Reading a minibinder interface on an FAD-dependent oxidoreductase

How does a small protein grip a site that offers both a strand, whose backbone needs hydrogen-bond partners, and a largely nonpolar helix face, which needs closely fitting side chains? That is the problem posed by this FAD-dependent oxidoreductase from Propionibacteriaceae. All structures and outcomes here are computed predictions, and none comes from an assay.

Target sequence: MTSKHFEAIIIGGGQAGLATAYYLLRAGVDTLVLDDQEDAGGAWRHVWPSMTLFSTAEFSSLPGKPMPAYEGFPPSDHVIDYLADYEQRYRIPVERPVHVDRVERVDGGYRLHAGDRSWTAPHVVAATGT

Starting binder, 74 residues: DSSSKPSFVSLKGLKPKYKEKVYDDEDDEEDEVLSSKSPNYLKLTVKNGTLTIIVKRNGTSRVVIYFVAGASNQ

Predicted starting complex, target first:
Amino acid sequence: MTSKHFEAIIIGGGQAGLATAYYLLRAGVDTLVLDDQEDAGGAWRHVWPSMTLFSTAEFSSLPGKPMPAYEGFPPSDHVIDYLADYEQRYRIPVERPVHVDRVERVDGGYRLHAGDRSWTAPHVVAATGT
Amino acid sequence: DSSSKPSFVSLKGLKPKYKEKVYDDEDDEEDEVLSSKSPNYLKLTVKNGTLTIIVKRNGTSRVVIYFVAGASNQ
């Protein structure tokens, strides 16, 4: 019955979700990321093997730690490794795998459901539309 | 305080880009020392492809995040 409470919860552990968590945590906001993948990397774990970024590593970095250099356009495993390192470097709290299946407005904020688990927060960021 | 209204925002279709840190209005060391303290005020807004984060404690501090929608091809 008791749900965990955070000041902000981000749904999605991809690039946008992690960048947002970075800024919130540095601002002193008690933040949790809920990600439905088993491991880091977000959507990049499910692309075709030949899929690459359409920008070089230099222009694909999140705030803080830059993406490691790569000649040409980075492949998915380069991006996955970068995102995994980013989570660790900035100690971003990530619960995974968590598939949020319902968000309900409650007094003072929102309740996020994943099966029998739930969390509450006044601020929620949907960072992939999942 | 009562200035923190709930918000639900979506970053669908947005990607982080290079960003300027507005967070450094004051010493970074003080902000890092205070990073575990809850702010007096938190506001999240998404407008024109930009997520804006406004945080206040012991005066005004603001972190602004800019996202540019990018192609994510399958």

Each step makes substitutions in the reference, the best design so far, and is compared with it. Substitutions always belong to the binder, and target residues are identified as such.

Q: Binder V9 pairs its backbone with target V124 and A126 and packs on V125, while S10 grazes target A126. What follows from V9G and S10Y?

A: The variant ranks lower, with no reliable placement on the target. Glycine removes the packing side chain and favors strands less than valine, which may loosen the pairing, though S10Y could contribute.

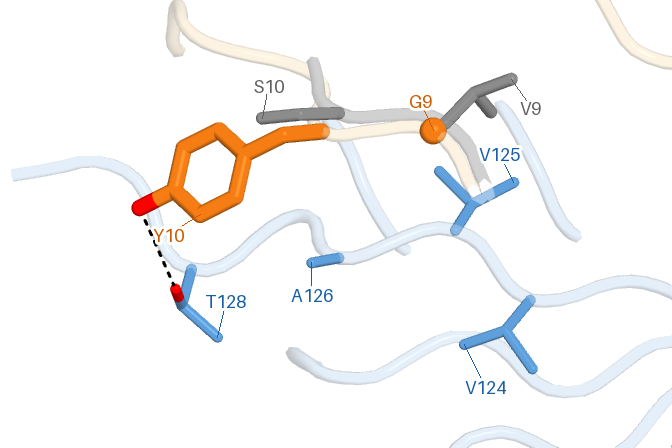
V9G and S10Y near target V124, V125 and A126, with old side chains gray, new ones orange and target residues blue. Only one of the repeated predictions is pictured each time, with dashes for its possible hydrogen bonds; the text follows the consensus of the predictions, so the two can differ.

Q: Binder Y18 rests on target F59 and I65 on target Y23, while V68 has no lasting contact. How do Y18S, I65D and V68F fare?

A: This design ranks higher and becomes the reference. The pose shifts: F68 packs on target A16, and binder V22 gains target S61, L62 and G64. S18 only skims the surface and D65 loses contact. The added nonpolar packing may outweigh those losses, but no substitution can be credited alone.

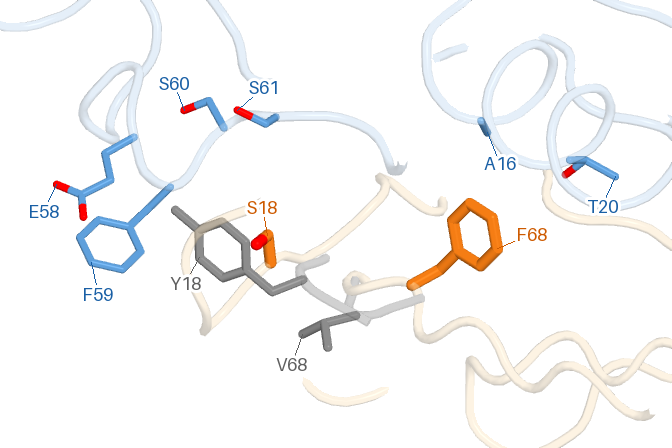
Y18S and V68F with target A16, T20, F59 and S61.

Q: Binder I53 packs on target Y23 and L24, V55 sits on target A27, and E26 brushes target R89. What about E26T, I53W and V55Y?

A: They rank far lower. W53 trades target L24 for A27, which Y55 also touches, and T26 changes little. Binder D24 loses a salt bridge and R57 a hydrogen bond. Two large rings probably crowd this helix face.

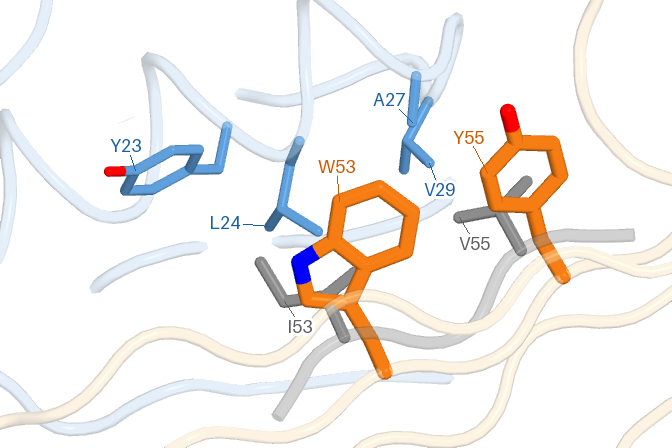
I53W and V55Y with target Y23, L24, A27 and V29.

Q: Binder F8 lies against target V103, Y110, V124 and A126. D25 bonds with target Y22, R26, G64, R89 and Y90, and R62 with the backbone of target R26. What do F8L, D25E and R62K do?

A: The result ranks lower. L8 keeps only target Y110 and V124, E25 loses the whole polar network, and K62 hardly reaches target R26. Each retains its chemical class, so shape and reach seem to matter.

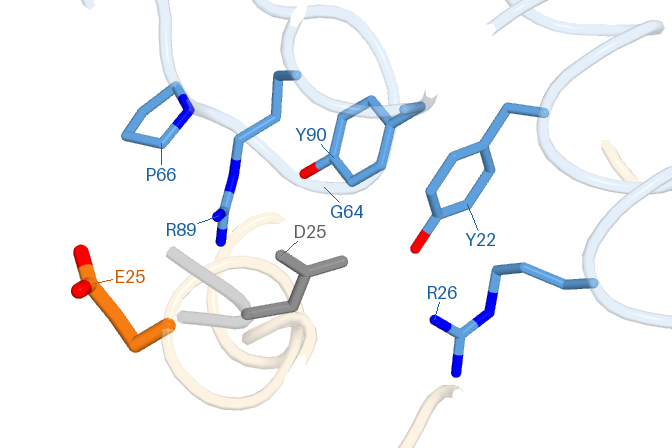
D25E with target Y22, R26, R89 and Y90.

Q: Binder F8 occupies that same patch, V22 covers target S61 through G64 plus P66, and Y23 skims target G64 and P66. How do F8M, V22A and Y23F compare?

A: Together they rank lower. M8 misses target V103 and A126, A22 gives up the loop, and F23 has no stable contact. Binder D25 also loses hydrogen bonds. Reduced packing at positions 8 and 22 is a plausible cause.

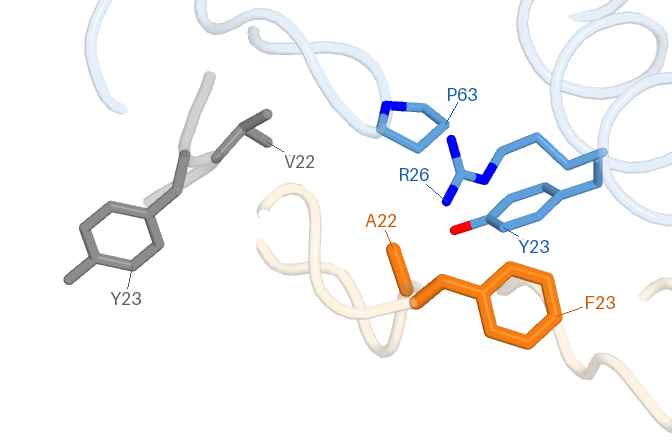
V22A and Y23F near target Y23, R26 and P63, with the old binder overlaid on the new pose.

Q: Binder Y23 lightly touches target G64 and P66, as E26 does target R89. What happens with Y23F and E26K?

A: The ranking holds about level, and the reference stays. Both contacts remain faint, suggesting that neither the hydroxyl nor the negative charge matters much. This also points away from Y23F as the previous step's problem.

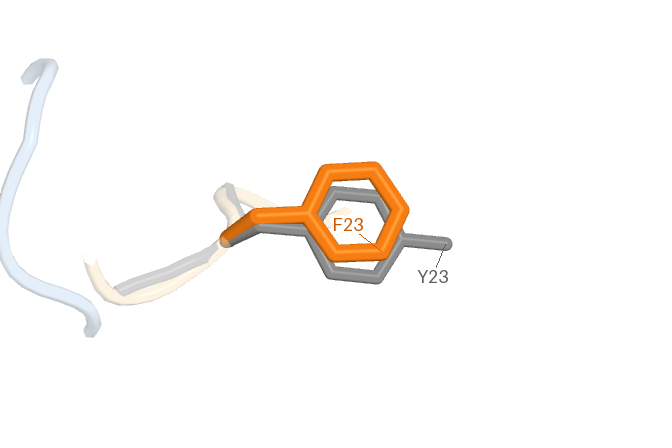
Y23F, with no target residue near enough to draw.

Q: Binder S10 grazes target A126, and S18 grazes target F59 and S61. Where do S10T and S18Y lead?

A: The design ranks far lower. T10 packs on target A126 and Y18 on target Y23 and P63, but binder P16 and V22 lose packing. The restored tyrosine may displace its neighbors, although S10T is not tested separately.

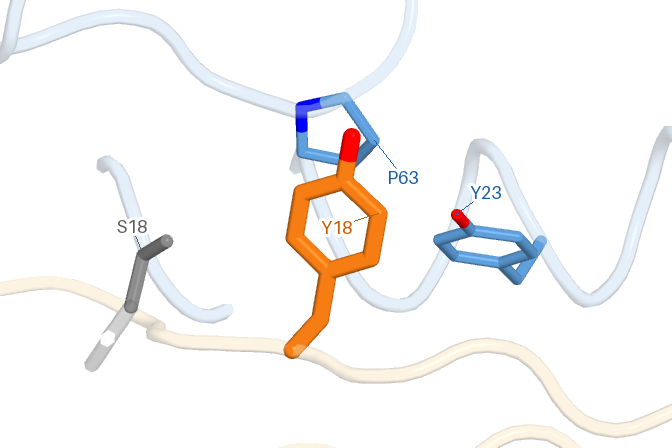
S18Y with target Y23 and P63, the old binder overlaid on the new pose.

Q: Binder F8 spans target V103, Y110, V124 and A126, I53 meets target Y23 and L24, and E26 brushes target R89. How do F8I, E26Q and I53F place?

A: They rank lower. F53 and Q26 keep their predecessors' partners, whereas I8 loses target V103 and A126. Leucine and methionine do the same, suggesting that this patch needs the breadth of a ring.

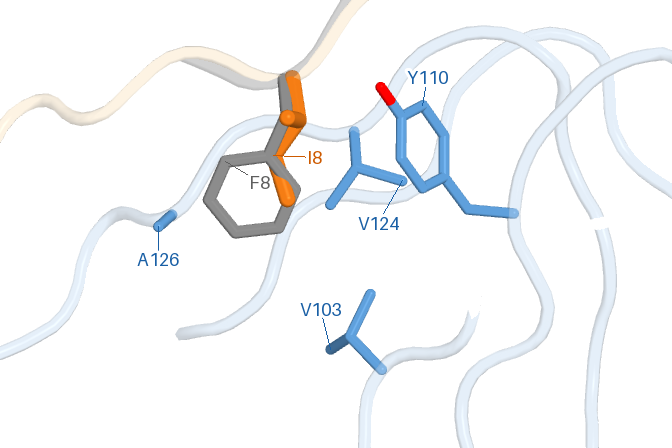
F8I with target V103, Y110, V124 and A126.

Q: Binder V22 packs along the target loop around P63, E26 skims target R89, and K21 has no regular partner. What comes of K21R, V22N and E26R?

A: The variant ranks lower. Neither arginine holds a contact, N22 just brushes target P63, and binder D24 loses its salt bridge to target R89. Polar asparagine probably replaces valine's packing poorly.

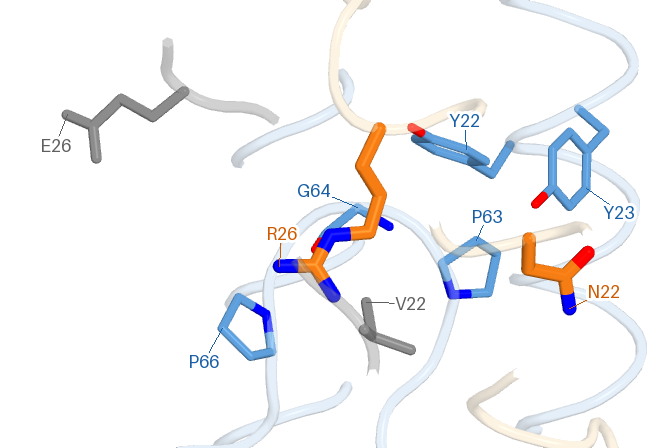
V22N and E26R near target Y22, Y23, P63 and P66, with the old binder overlaid on the new pose.

Q: Binder V22 lies on that loop, V55 on target A27, and L44 just reaches target L24, H123 and V125. What is the effect of V22N, L44F and V55I?

A: This combination ranks lower. F44 packs more fully on the same partners and I55 keeps target A27, but N22 detaches, and binder D24 and D25 lose salt bridges. In this pose, valine appears to support the nearby polar contacts.

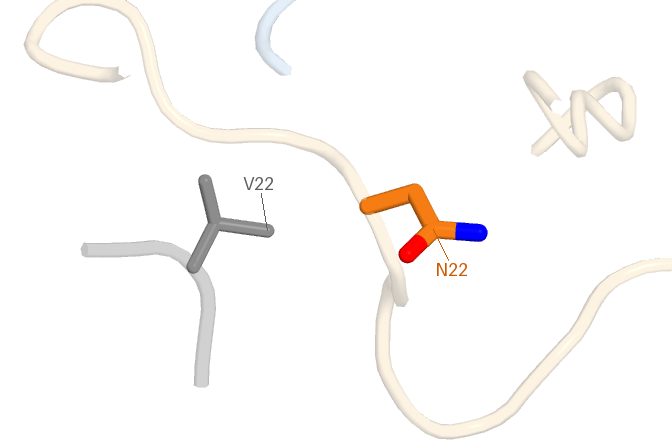
V22N, with the old binder overlaid on the new pose and no target residue within drawing range.

Q: Binder L14 grazes target A16, and Y66 packs on target A19, Y23 and P63. How do L14Q and Y66M turn out?

A: The pair ranks higher and is carried forward. In a shifted pose, Q14 forms a backbone hydrogen bond with target A16 and packs on T130, while M66 covers target A19, T20 and Y23. Binder K15 gains hydrogen bonds as V22 loses packing. Flexible methionine may fit the helix better, though either substitution could be responsible.

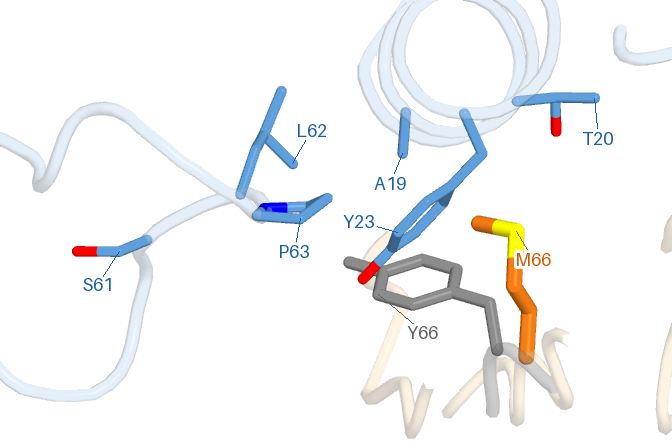
Y66M with target A19, T20, Y23 and P63.

Q: Binder V9 pairs with the target strand and packs on target V125, R62 now rests on target A27, and Q74 has no settled contact. What do V9Q, R62L and Q74H bring?

A: They rank far lower, and no dependable pose emerges. A polar side chain plausibly suits target V125 poorly, but the other substitutions cannot be excluded.

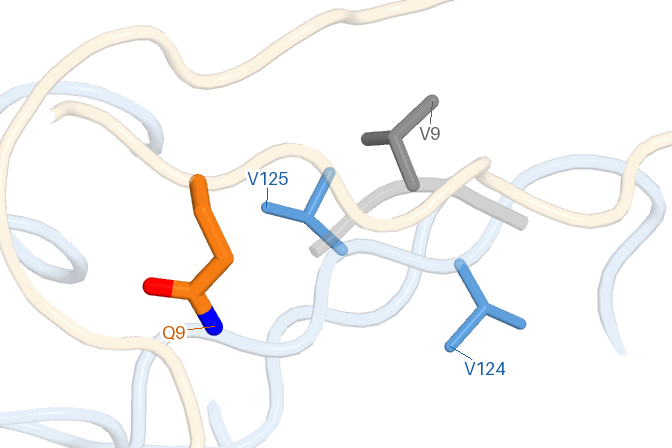
V9Q near target V124 and V125, with the variant overlaid on the earlier design's pose.

Q: Binder K5 brushes target H123, and R62 packs on target A27. How does the design respond to K5Q and R62K?

A: It ranks far lower. Q5 keeps the faint contact, but K62 leaves the target and binder K15 loses its hydrogen bonds. Arginine's longer, flat-ended side chain may help seat the binder, though the contacts hardly explain so large a drop.

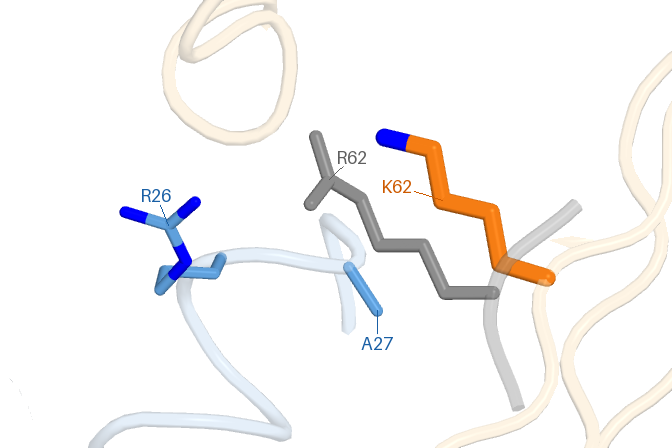
R62K with target R26 and A27.

Q: Binder K15 hydrogen-bonds to target S55 and F59 and packs on S60. P16 packs on target Q15, A19 and L62, and S35 has no persistent partner. What follows from K15I, P16K and S35K?

A: The design ranks higher, and all three enter the reference. Yet I15 only skims target A19, L62 and P63, and neither new lysine holds a contact. The contacts do not explain the gain.

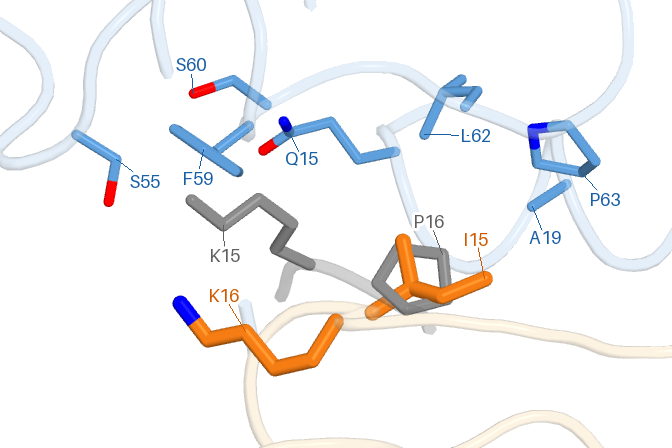
K15I and P16K with target Q15, A19, S55, F59 and L62.

Q: Binder M66 covers target A19, T20 and Y23, while N48 has no lasting contact. How do N48D and M66L compare?

A: They rank about the same, so the reference stands. D48 stays free, and L66 keeps target A19 and Y23 while binder L51 picks up T20. Either aliphatic side chain seems adequate here.

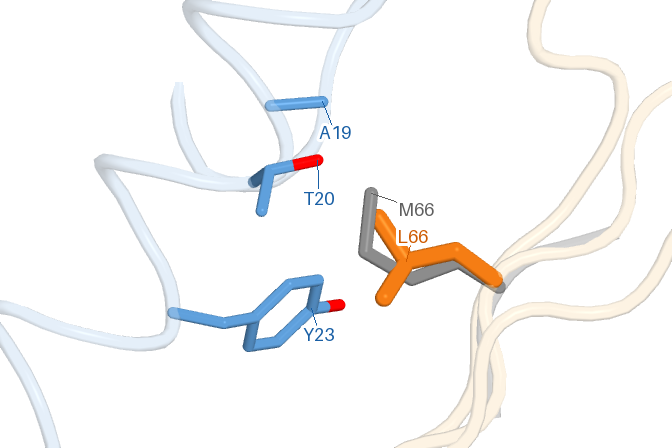
M66L with target A19, T20 and Y23.

Q: Binder K5 and S10 lightly touch target H123 and A126, respectively. What happens with K5E and S10N?

A: The ranking is essentially unchanged, and neither is kept. E5 still grazes target H123, and N10 packs on target A126. Both positions look tolerant, which casts more suspicion on the earlier R62K and S18Y.

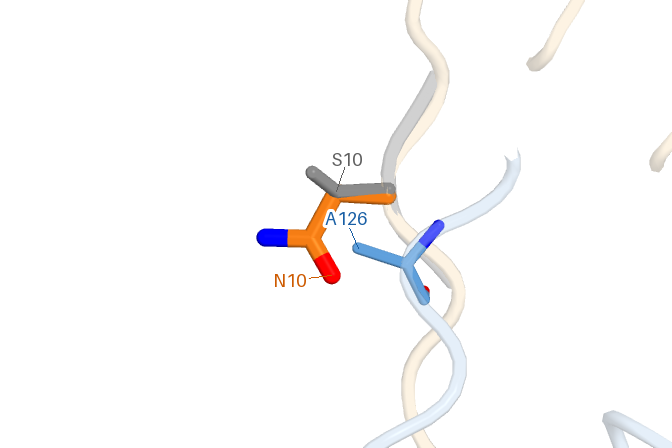
S10N with target A126.

Q: Binder P6 packs on target G108, G109 and P122, and K5 brushes target H123. E20 lies on target Y23 and forms a salt bridge with R26. Where do K5S, P6D and E20I leave the design?

A: It ranks far lower. The pose shifts, S5 and D6 lose contact, and I20 moves to target A127. Binder S7 loses its hydrogen bonds to the target strand. Proline's rigid ring may anchor that pairing, and the lost salt bridge could also matter.

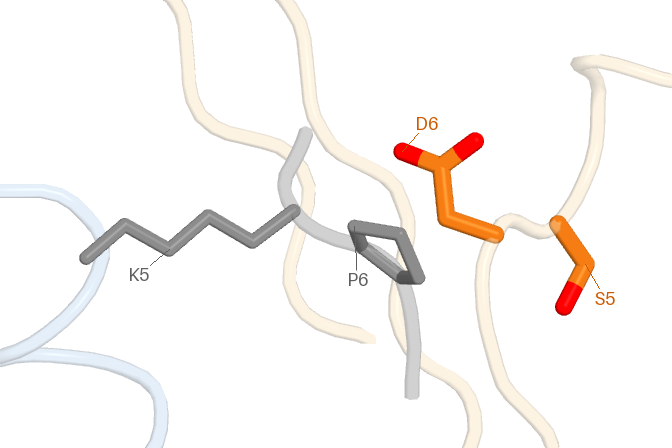
P6D and K5S, with the old binder overlaid on the new pose and no target residue close enough to show.

Q: Binder V9 pairs with the target strand and packs on target V125, E20 engages target Y23 and R26, and R57 forms a salt bridge with target E7. What about V9F, E20D and R57F?

A: The variant ranks far lower. D20 keeps both partners. F9 retains the backbone bonds but loses target V125, and F57 exchanges its salt bridge for packing on target G28. Either ring could account for the decline.

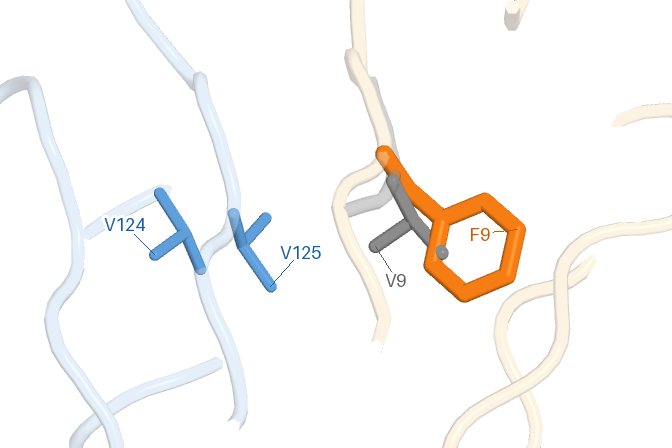
V9F with target V124 and V125.

The best design overall carries L14Q, K15I, P16K, Y18S, S35K, I65D, Y66M and V68F. It ranks far higher than the start, and its interface is predicted with confidence.

Final binder: DSSSKPSFVSLKGQIKKSKEKVYDDEDDEEDEVLKSKSPNYLKLTVKNGTLTIIVKRNGTSRVVDMFFAGASNQ

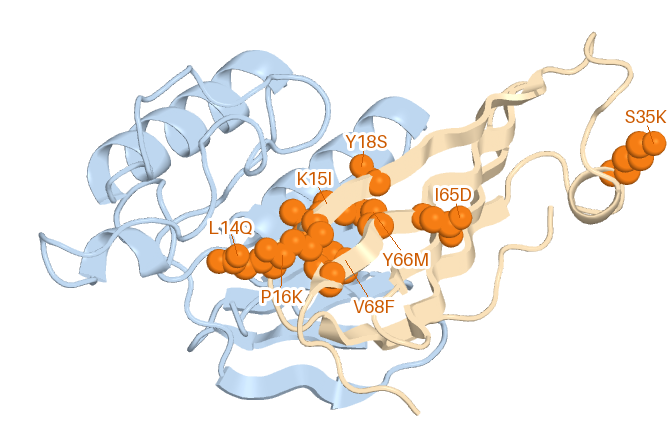
The final complex, with the target pale blue, the binder pale orange and side chains that differ from the start as orange spheres.

The predictions favor a binder that pairs S7, V9 and L11 with the backbone of target P122, V124 and A126. Beside that pairing, they favor proline at binder position 6, a phenylalanine ring at 8 spanning target V103, Y110, V124 and A126, and compact valine at 9 against target V125.

On the target helix, the favored binder places F68 on A16, methionine or leucine at 66 on A19 and Y23, I53 on L24, and V55 and R62 on A27. Small, polar binder S18 hydrogen-bonds to target Y23. An acidic side chain at binder position 20 complements target R26, and binder R57 complements target E7.

The predictions disfavor aliphatic replacements for binder F8, glycine, glutamine or phenylalanine at 9, aspartate at 6, tyrosine at 18, large rings together at 53 and 55, and lysine at 62. Because every substitution is tested alongside others, these preferences remain inferences.